A binder for this site, on a bacterial response regulatory domain-containing protein, had to meet two chemical demands at once. Greasy methionine, leucine and proline side chains on the target's helices offered surface to bury. Among and beside them lay charged groups and polar loops, which are costly to strip of water unless they receive new partners.

Target sequence: MPKVLLVEDDEMLHGMYTQKFKTQGYEVVSAYNGADGIKLAEAEHPDVILLDVIMPKMDGFVALKKLRKGSTTAKIPVILLTNLGQEEDVRKGRELGADDYFIKANHTPTEVVEKVKALLNK

Starting binder, a nanobody of 121 residues: EVKLVESGGGLVQPGGSLRLSCAASGRGYRIFAMGWYRQTPGKQRDLVAGIINSGYLVYGDSVKGRFTISRDNTKNTVYLQMNSLKPEDTAVYYCAAKAFSYEYFRLEKYWGQGTQVTVSS

Computed backbone of the complex, before any changes:
Amino acid sequence: MPKVLLVEDDEMLHGMYTQKFKTQGYEVVSAYNGADGIKLAEAEHPDVILLDVIMPKMDGFVALKKLRKGSTTAKIPVILLTNLGQEEDVRKGRELGADDYFIKANHTPTEVVEKVKALLNK
Amino acid sequence: EVKLVESGGGLVQPGGSLRLSCAASGRGYRIFAMGWYRQTPGKQRDLVAGIINSGYLVYGDSVKGRFTISRDNTKNTVYLQMNSLKPEDTAVYYCAAKAFSYEYFRLEKYWGQGTQVTVSS
């Protein structure tokens, strides 16, 4: 059963994605900030990380950079699932090593699950 | 800027029903998701229910089967039908929206002013 680490501070959106991934047969590990996301990535060894960029305390770009430096987390696929839609932010995510970048407002939870499926089946 | 106006709160006896509504207004935004949170004194706001544009729904565990969220797609308005109300449901209920700003190209969160729901015998 594939394991998703969802790092998202907004409880409504977090619940929507968790519910959708679980109904599609995923195990979901939940983090509500970047620091807990890094800790859980190390502890749970997820198959993919969905990582929000705008979060209190530690933003997702900082978290992504830290994940890419960790020996046990550096190769875990990371999808930025974010509030930010500007080209500069997309480019920054890819430069920091994100495997994909989705603007939340442009995608339904179903579409997000389908993109995760595609990533994991490659 | 998105503005959210709640209505429908009040005092009701246990077992009763209330219907909350929340109208969103504003220009330069696309509403992505709307929902309801509630807060009792001294505690954080808890998610009650949420709905996104595609109609996908989420409910808090304590309200499943008793509360129903719905949306009027033509009015940017969401409703919360609250049935089988319990004293534990007493709280200030806040409408929330996640709206994409075309000016700033980012998703932002907005809150209403809150409406009091009181369930007491």

Every structure and binding effect described here was computed, not measured. Residues are numbered sequentially along each chain, without an antibody numbering scheme, and CDR1, CDR2 and CDR3 are the nanobody's variable loops. Each candidate was made from the incumbent, the best design up to that point, and compared with it.

## Candidate 1: L107Y

As a result of L107Y in CDR3, predicted affinity was lost. The leucine had rested against target N83 and K104, with a backbone-to-backbone hydrogen bond to N83. The tyrosine variant could not be placed reliably on the target, so crowding by the larger ring remained only a guess.

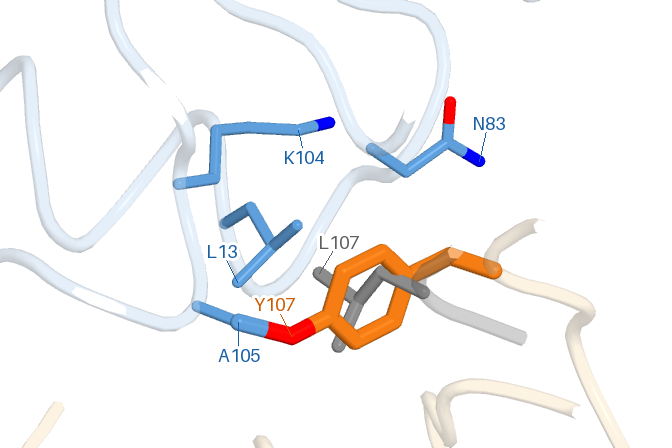
L107Y near target L13, N83, K104 and A105, with the old side chain gray, the new one orange and target residues blue. The close-ups each come from a single predicted structure, whose polar contacts are dashed; the text follows the consensus of the predictions, so the two can differ.

## Candidate 2: V58F+Y104W

For V58F+Y104W, the prediction was weaker binding than the incumbent's. Binder V58 in CDR2 had lain against target G15 and M16, while the backbone of Y104 in CDR3 hydrogen-bonded to target Q86. Both swaps added bulk, but no trustworthy pose emerged, and neither could be blamed individually.

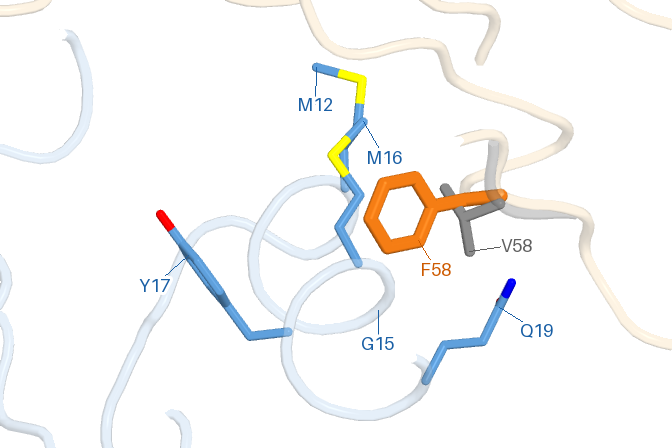
V58F, laid onto the incumbent's pose, near target M12, G15, M16 and Q19.

## Candidate 3: I52M

Carrying I52M, the nanobody was predicted to bind far more strongly. Both side chains at this CDR2 position touched target M16 and P109, so the longer, unbranched methionine probably fitted the same hydrophobic patch better. Elsewhere, binder Y56 gained a hydrogen bond to target Q19, and binder F105 and L107 gained contact with target G85 and A105 respectively, although binder L47 stopped packing against target E11. This candidate became the incumbent.

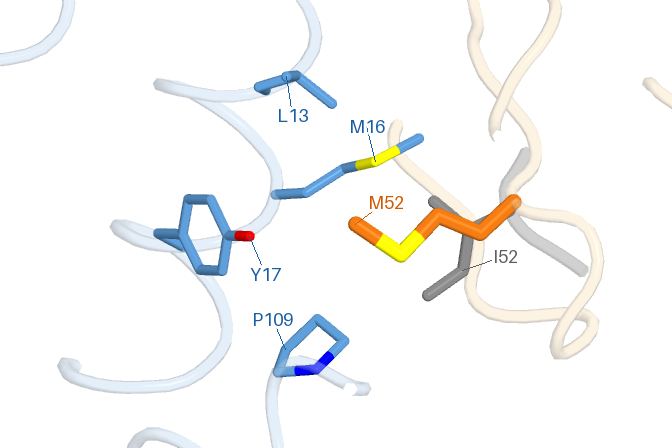
I52M beside target L13, M16, Y17 and P109.

## Candidate 4: R30K+F32I

After R30K+F32I in CDR1, the computed affinity was lower. Lysine kept arginine's hydrogen bond to the backbone of target A105 but lost the one to target N106. Where phenylalanine had spanned target L13, K104 and A105, isoleucine reached only A105. Binder Y37 also lost its packing against target M12. Each swap kept the chemical class but changed the shape, and either could have mattered.

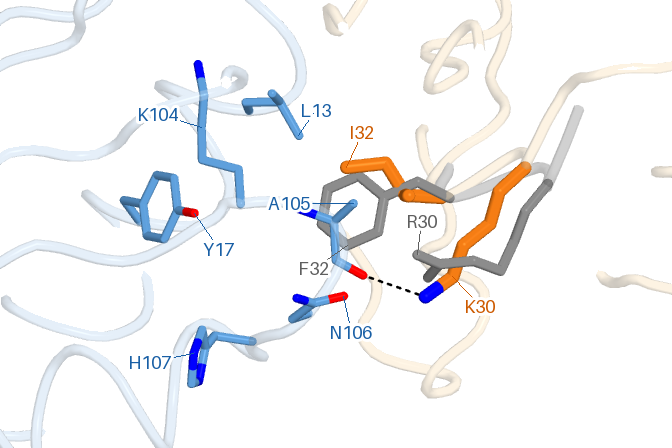
R30K+F32I with target L13, K104, A105 and N106.

## Candidate 5: R30K+R106N

The R30K+R106N variant was modelled as binding far worse. This time the lysine held no lasting contact with the target. In CDR3, R106 had leaned on target L84, whereas the shorter asparagine only grazed target I54, N83 and L84. Neighbouring binder F105 lost its backbone bond to target G85 and its packing there and on Q86, suggesting that the disturbance spread along the loop.

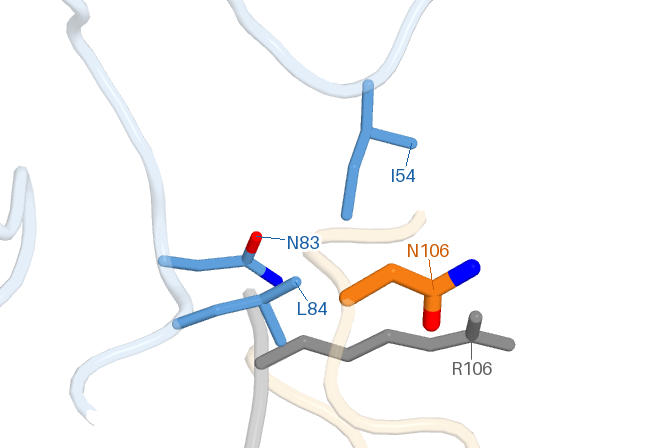
R106N near target I54, N83 and L84.

## Candidate 6: Y104T+R106N

Y104T+R106N in CDR3 was unfavorable for predicted binding. The tyrosine only brushed target Q86 in this incumbent, and threonine found no steady partner. Asparagine again gave up arginine's packing against target L84. Binder R30 lost its hydrogen bond to target A105, binder F100 its packing there, and binder F105 its backbone bond to target G85, so part of the cost may have been indirect.

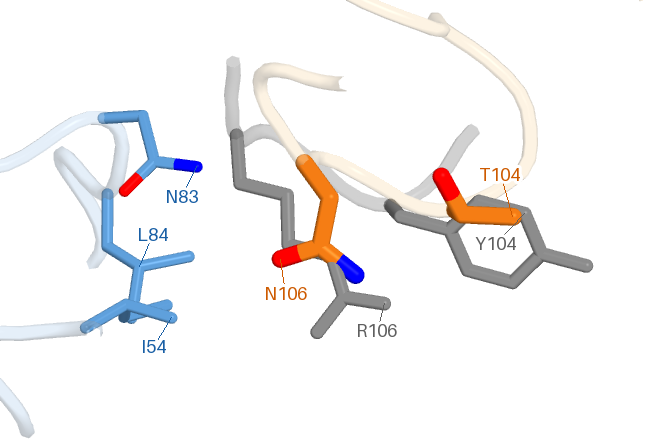
Y104T+R106N with target I54, N83 and L84.

## Candidate 7: F105Q

As a result of F105Q in CDR3, the binder gained predicted affinity. Glutamine kept the backbone bond and packing with target G85, but not the ring's contact with target Q86, and binder L107 lost contact with target K104. These contacts did not explain the gain, though a polar amide may have suited this polar loop better. F105Q joined I52M in the incumbent.

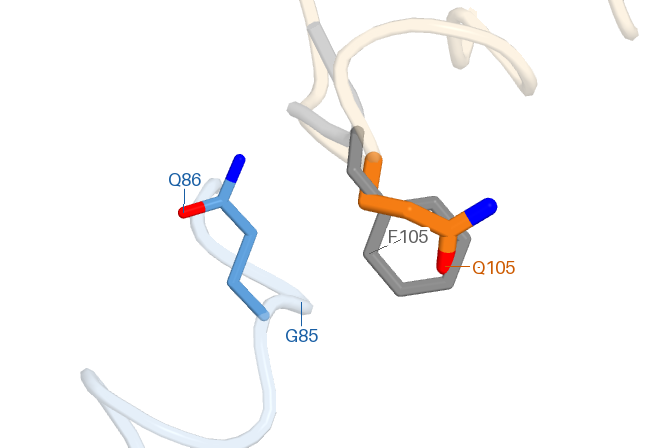
F105Q beside target G85 and Q86.

## Candidate 8: K98I

For K98I in CDR3, predicted binding was essentially unchanged. Lysine had touched target D10 and L13 and formed a salt bridge with D10. Isoleucine kept only the L13 contact, while binder L107 regained target K104. The salt bridge may have done little more than repay the cost of removing water from its charges. The swap was not kept.

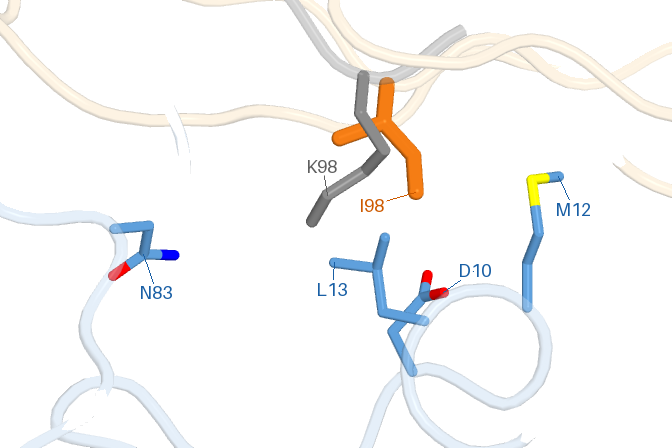
K98I near target D10, M12, L13 and N83.

## Candidate 9: V58N

Carrying V58N in CDR2, the nanobody was expected to be a weaker binder. Valine had covered target G15 and M16, but asparagine touched only M16, and binder Y56 lost its hydrogen bond to target Q19. A glycine leaves a shallow patch on a helix, which a compact nonpolar side chain probably covered better than an amide.

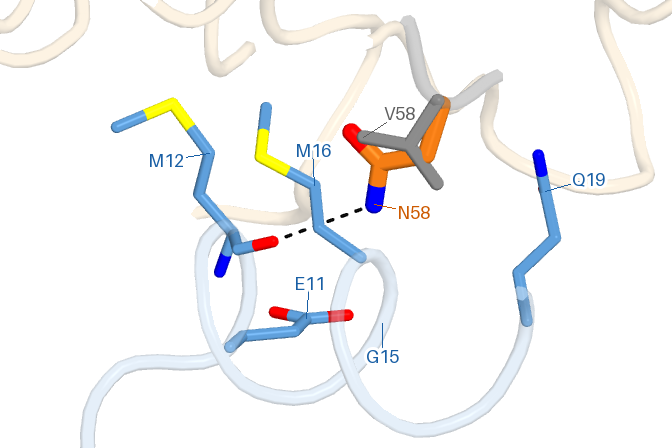
V58N near target M12, G15, M16 and Q19.

## Candidate 10: V58H+L107H

After V58H+L107H, the modelled affinity was much lower. Histidine in CDR2 kept valine's contacts and added packing and a hydrogen bond with target Q19. Histidine in CDR3 still touched target N83 but lost leucine's backbone bond to it. Binder F32 also came off target K104, and binder F100 off target A105. The new hydrogen bond evidently did not compensate, though the loss could not be divided between the swaps.

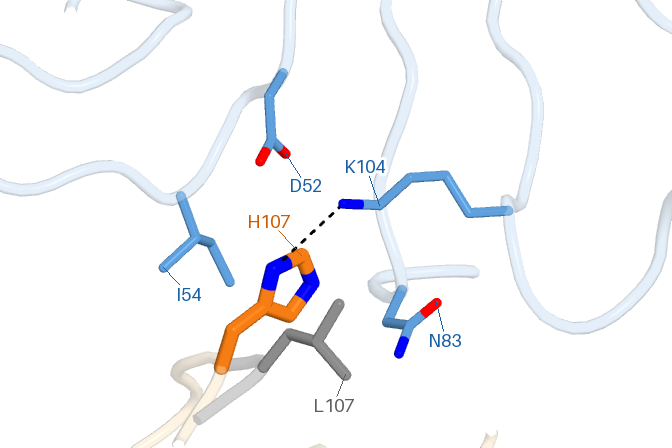
L107H, with the incumbent laid onto the new pose, near target D52, I54, N83 and K104.

## Candidate 11: Y104S+Q105G

The Y104S+Q105G variant was predicted to bind worse. These CDR3 residues had used their backbones to hydrogen-bond to target Q86 and G85 respectively. Both bonds disappeared, leaving serine just skimming target Q86 and glycine skimming target N83 and L84. Smaller side chains may have loosened the loop, since even backbone bonds depend on side chains to hold the chain in shape.

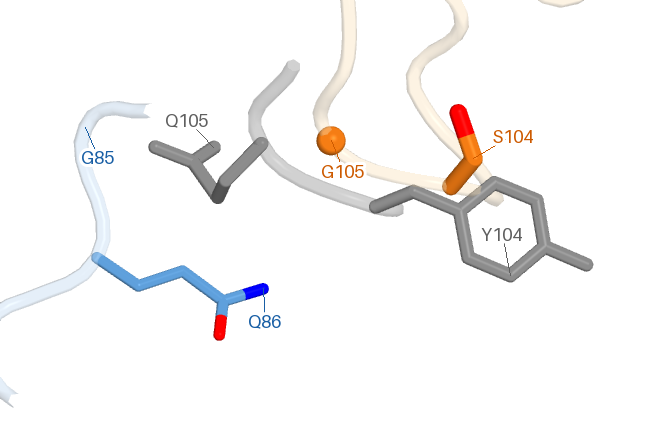
Y104S+Q105G beside target G85 and Q86.

## Candidate 12: K98I+F100W

K98I+F100W in CDR3 was favorable for predicted binding. Phenylalanine had touched only target A105, while tryptophan's larger ring system also reached target G85 and I103. Isoleucine again kept target L13 and gave up target D10, and binder L107 regained target K104. Because K98I alone had been neutral in the same incumbent, the gain most likely came from the tryptophan. Both swaps were carried forward.

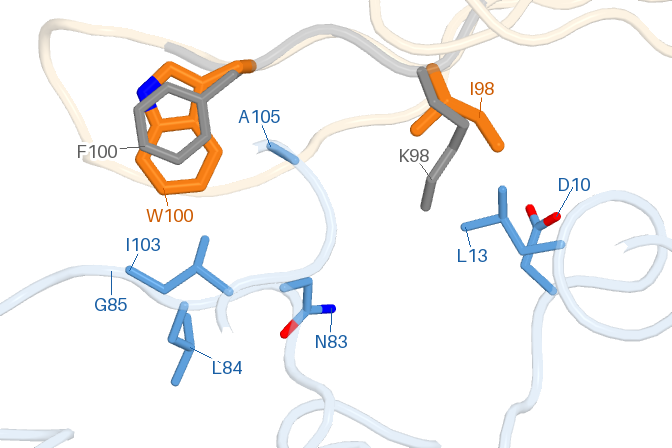
K98I+F100W with target D10, L13, G85, I103 and A105.

## Candidate 13: M52G

As a result of M52G in CDR2, much predicted affinity was lost. Methionine had covered target M16 and P109, whereas glycine scarcely reached M16, probably leaving a gap. Binder Y56 rearranged its hydrogen bonds, trading target Q19 and the K20 backbone for target T110 and another bond to K20. Binder Y37 lost its bond to the backbone of target M12.

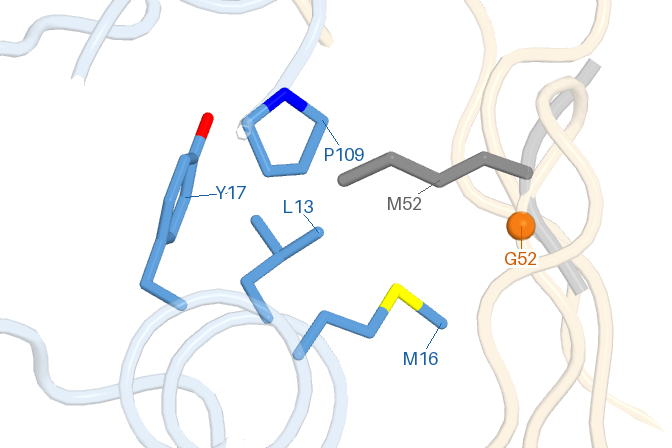
M52G beside target L13, M16, Y17 and P109.

## Candidate 14: R30T+G50V

For R30T+G50V, the prediction was far weaker binding. Threonine in CDR1 lost arginine's hydrogen bonds to target A105 and N106. In CDR2, valine pressed on target M12, which glycine had hardly touched. The whole pose shifted, moving binder F32 from target L13, K104 and A105 onto M16 and P109. A lost anchor, a new wedge or both could have been responsible.

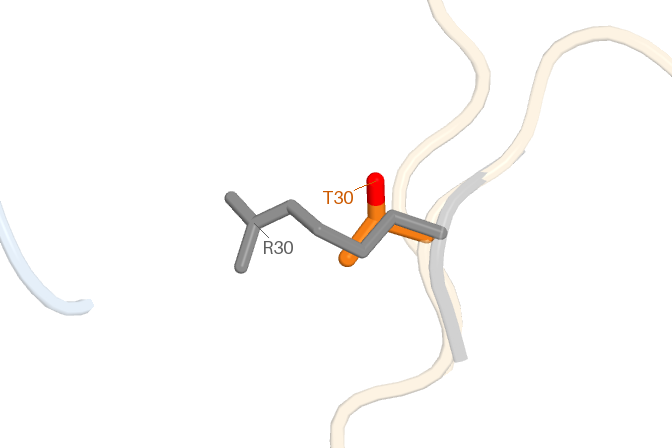
R30T, with the incumbent laid onto the new pose and no target residue near enough to draw.

## Candidate 15: S54R

Carrying S54R in CDR2, the nanobody was predicted to bind much like the incumbent. Arginine settled against target T108, which serine had only brushed. Binder Y56 gained contact with target T108 and a hydrogen bond to T110, but lost its packing on target M16 and its bonds to Q19 and the K20 backbone. Gains and losses seemed to cancel, and the swap was not kept.

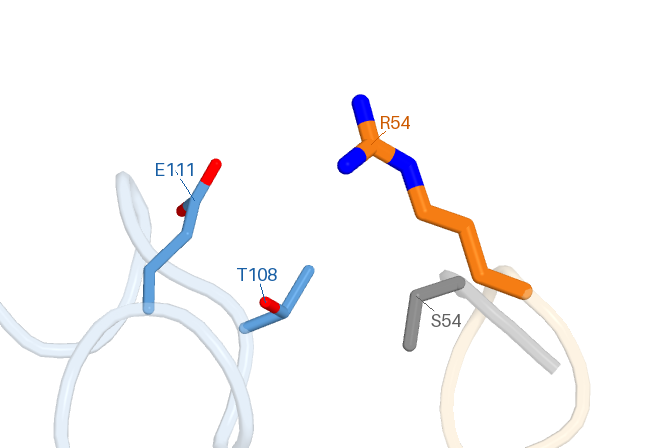
S54R near target T108 and E111.

## Candidate 16: M52Y+L107H

After M52Y+L107H, the computed affinity was far lower. The CDR2 methionine had lain against target M16 and P109, and the CDR3 leucine against target N83, K104 and A105. Rigid rings may have fitted poorly in place of these flexible side chains, but the pose was too uncertain to show new contacts or implicate either swap.

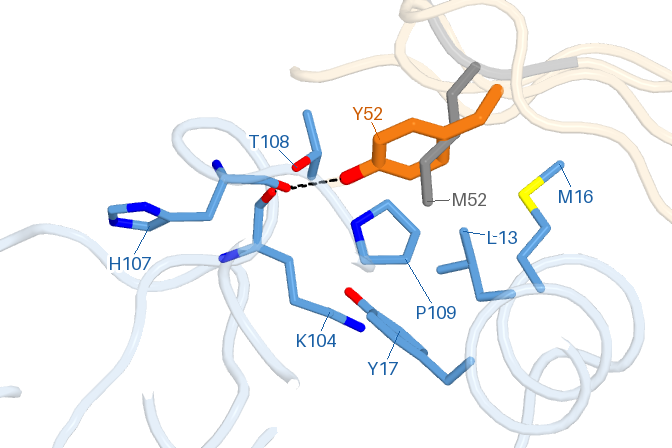
M52Y near target L13, M16, Y17, K104 and P109.

## Candidate 17: R106S

The R106S variant was modelled as binding worse. This CDR3 arginine had packed against target L84, while serine made only glancing contact with target N83 and L84. Binder W100 lost target G85 and binder Q105 lost target Q86, although binder Y56 gained packing on target Q19. With no salt bridge involved, arginine's value probably lay in its length and its support of the loop.

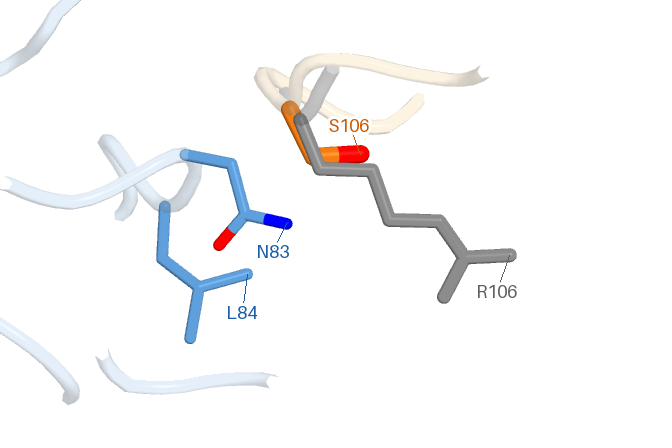
R106S beside target N83 and L84.

## Candidate 18: G35A

G35A in CDR1 was strongly unfavorable for predicted binding. Alanine packed against target M12, which glycine had scarcely met. Binder I98 also gained contact with that methionine, while binder V58 lost target G15. The added methyl group probably took up room that target M12 needed, so the new contacts may have reflected crowding.

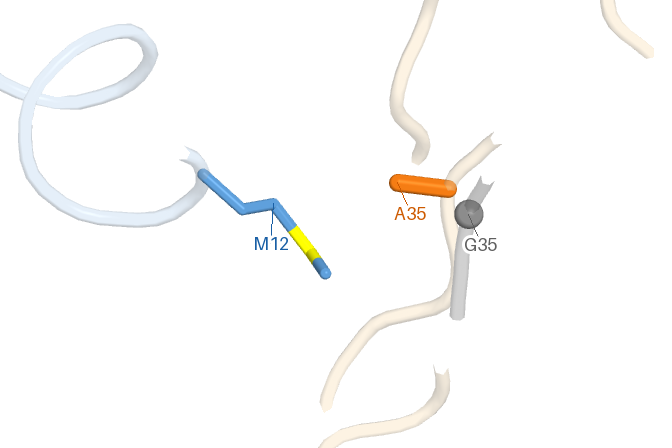
G35A beside target M12.

## The final incumbent

The best design overall was candidate 12, which carried I52M+K98I+F100W+F105Q. It was predicted to bind far better than the start, and its interface was modelled with confidence.

Final sequence: EVKLVESGGGLVQPGGSLRLSCAASGRGYRIFAMGWYRQTPGKQRDLVAGIMNSGYLVYGDSVKGRFTISRDNTKNTVYLQMNSLKPEDTAVYYCAAIAWSYEYQRLEKYWGQGTQVTVSS

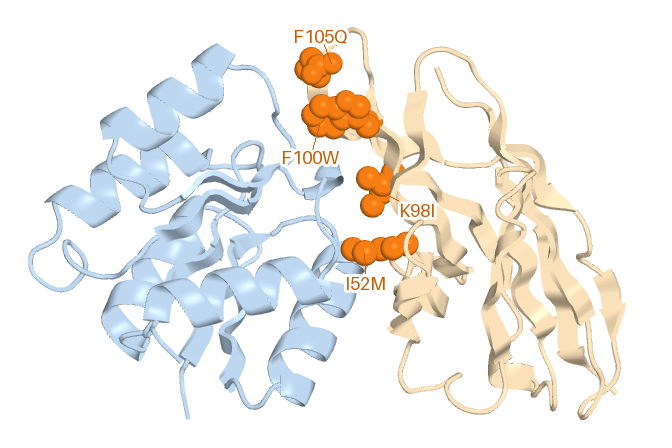
The whole final complex, with the target pale blue, the binder pale orange and the side chains that differ from the start as orange spheres.

## What this target wants

Against the target's helices, the predictions favored nonpolar side chains of closely matched size: methionine at binder position 52 for target M16 and P109, valine at 58 for target G15 and M16, and phenylalanine at 32 for target L13, K104 and A105. Target M12, contacted by the binder's framework residues Y37 and L47, appeared to need the room left by glycine at binder position 35, and possibly 50.

In CDR3, they favored a broad tryptophan at 100, glutamine over phenylalanine at 105, a long arginine at 106 and leucine at 107, with backbone hydrogen bonds to target N83, G85 and Q86. Other polar links joined binder R30 to target A105 and N106, binder Y56 to target Q19 and K20, and binder K109 to target D10. The evidence for binder positions 30, 32, 50 and 104 came only from paired swaps, and Y37, L47, Y56 and K109 were never varied. Binder positions 54 and 98 tolerated the swaps tried, even the loss of a salt bridge.

The predictions argued against filling the space around target M12, removing the side chain at binder position 52, making 58 polar, putting a ring at 107 or trimming 104 through 106 to small residues. They favored a close fit across the whole interface over any added contact that disturbed it.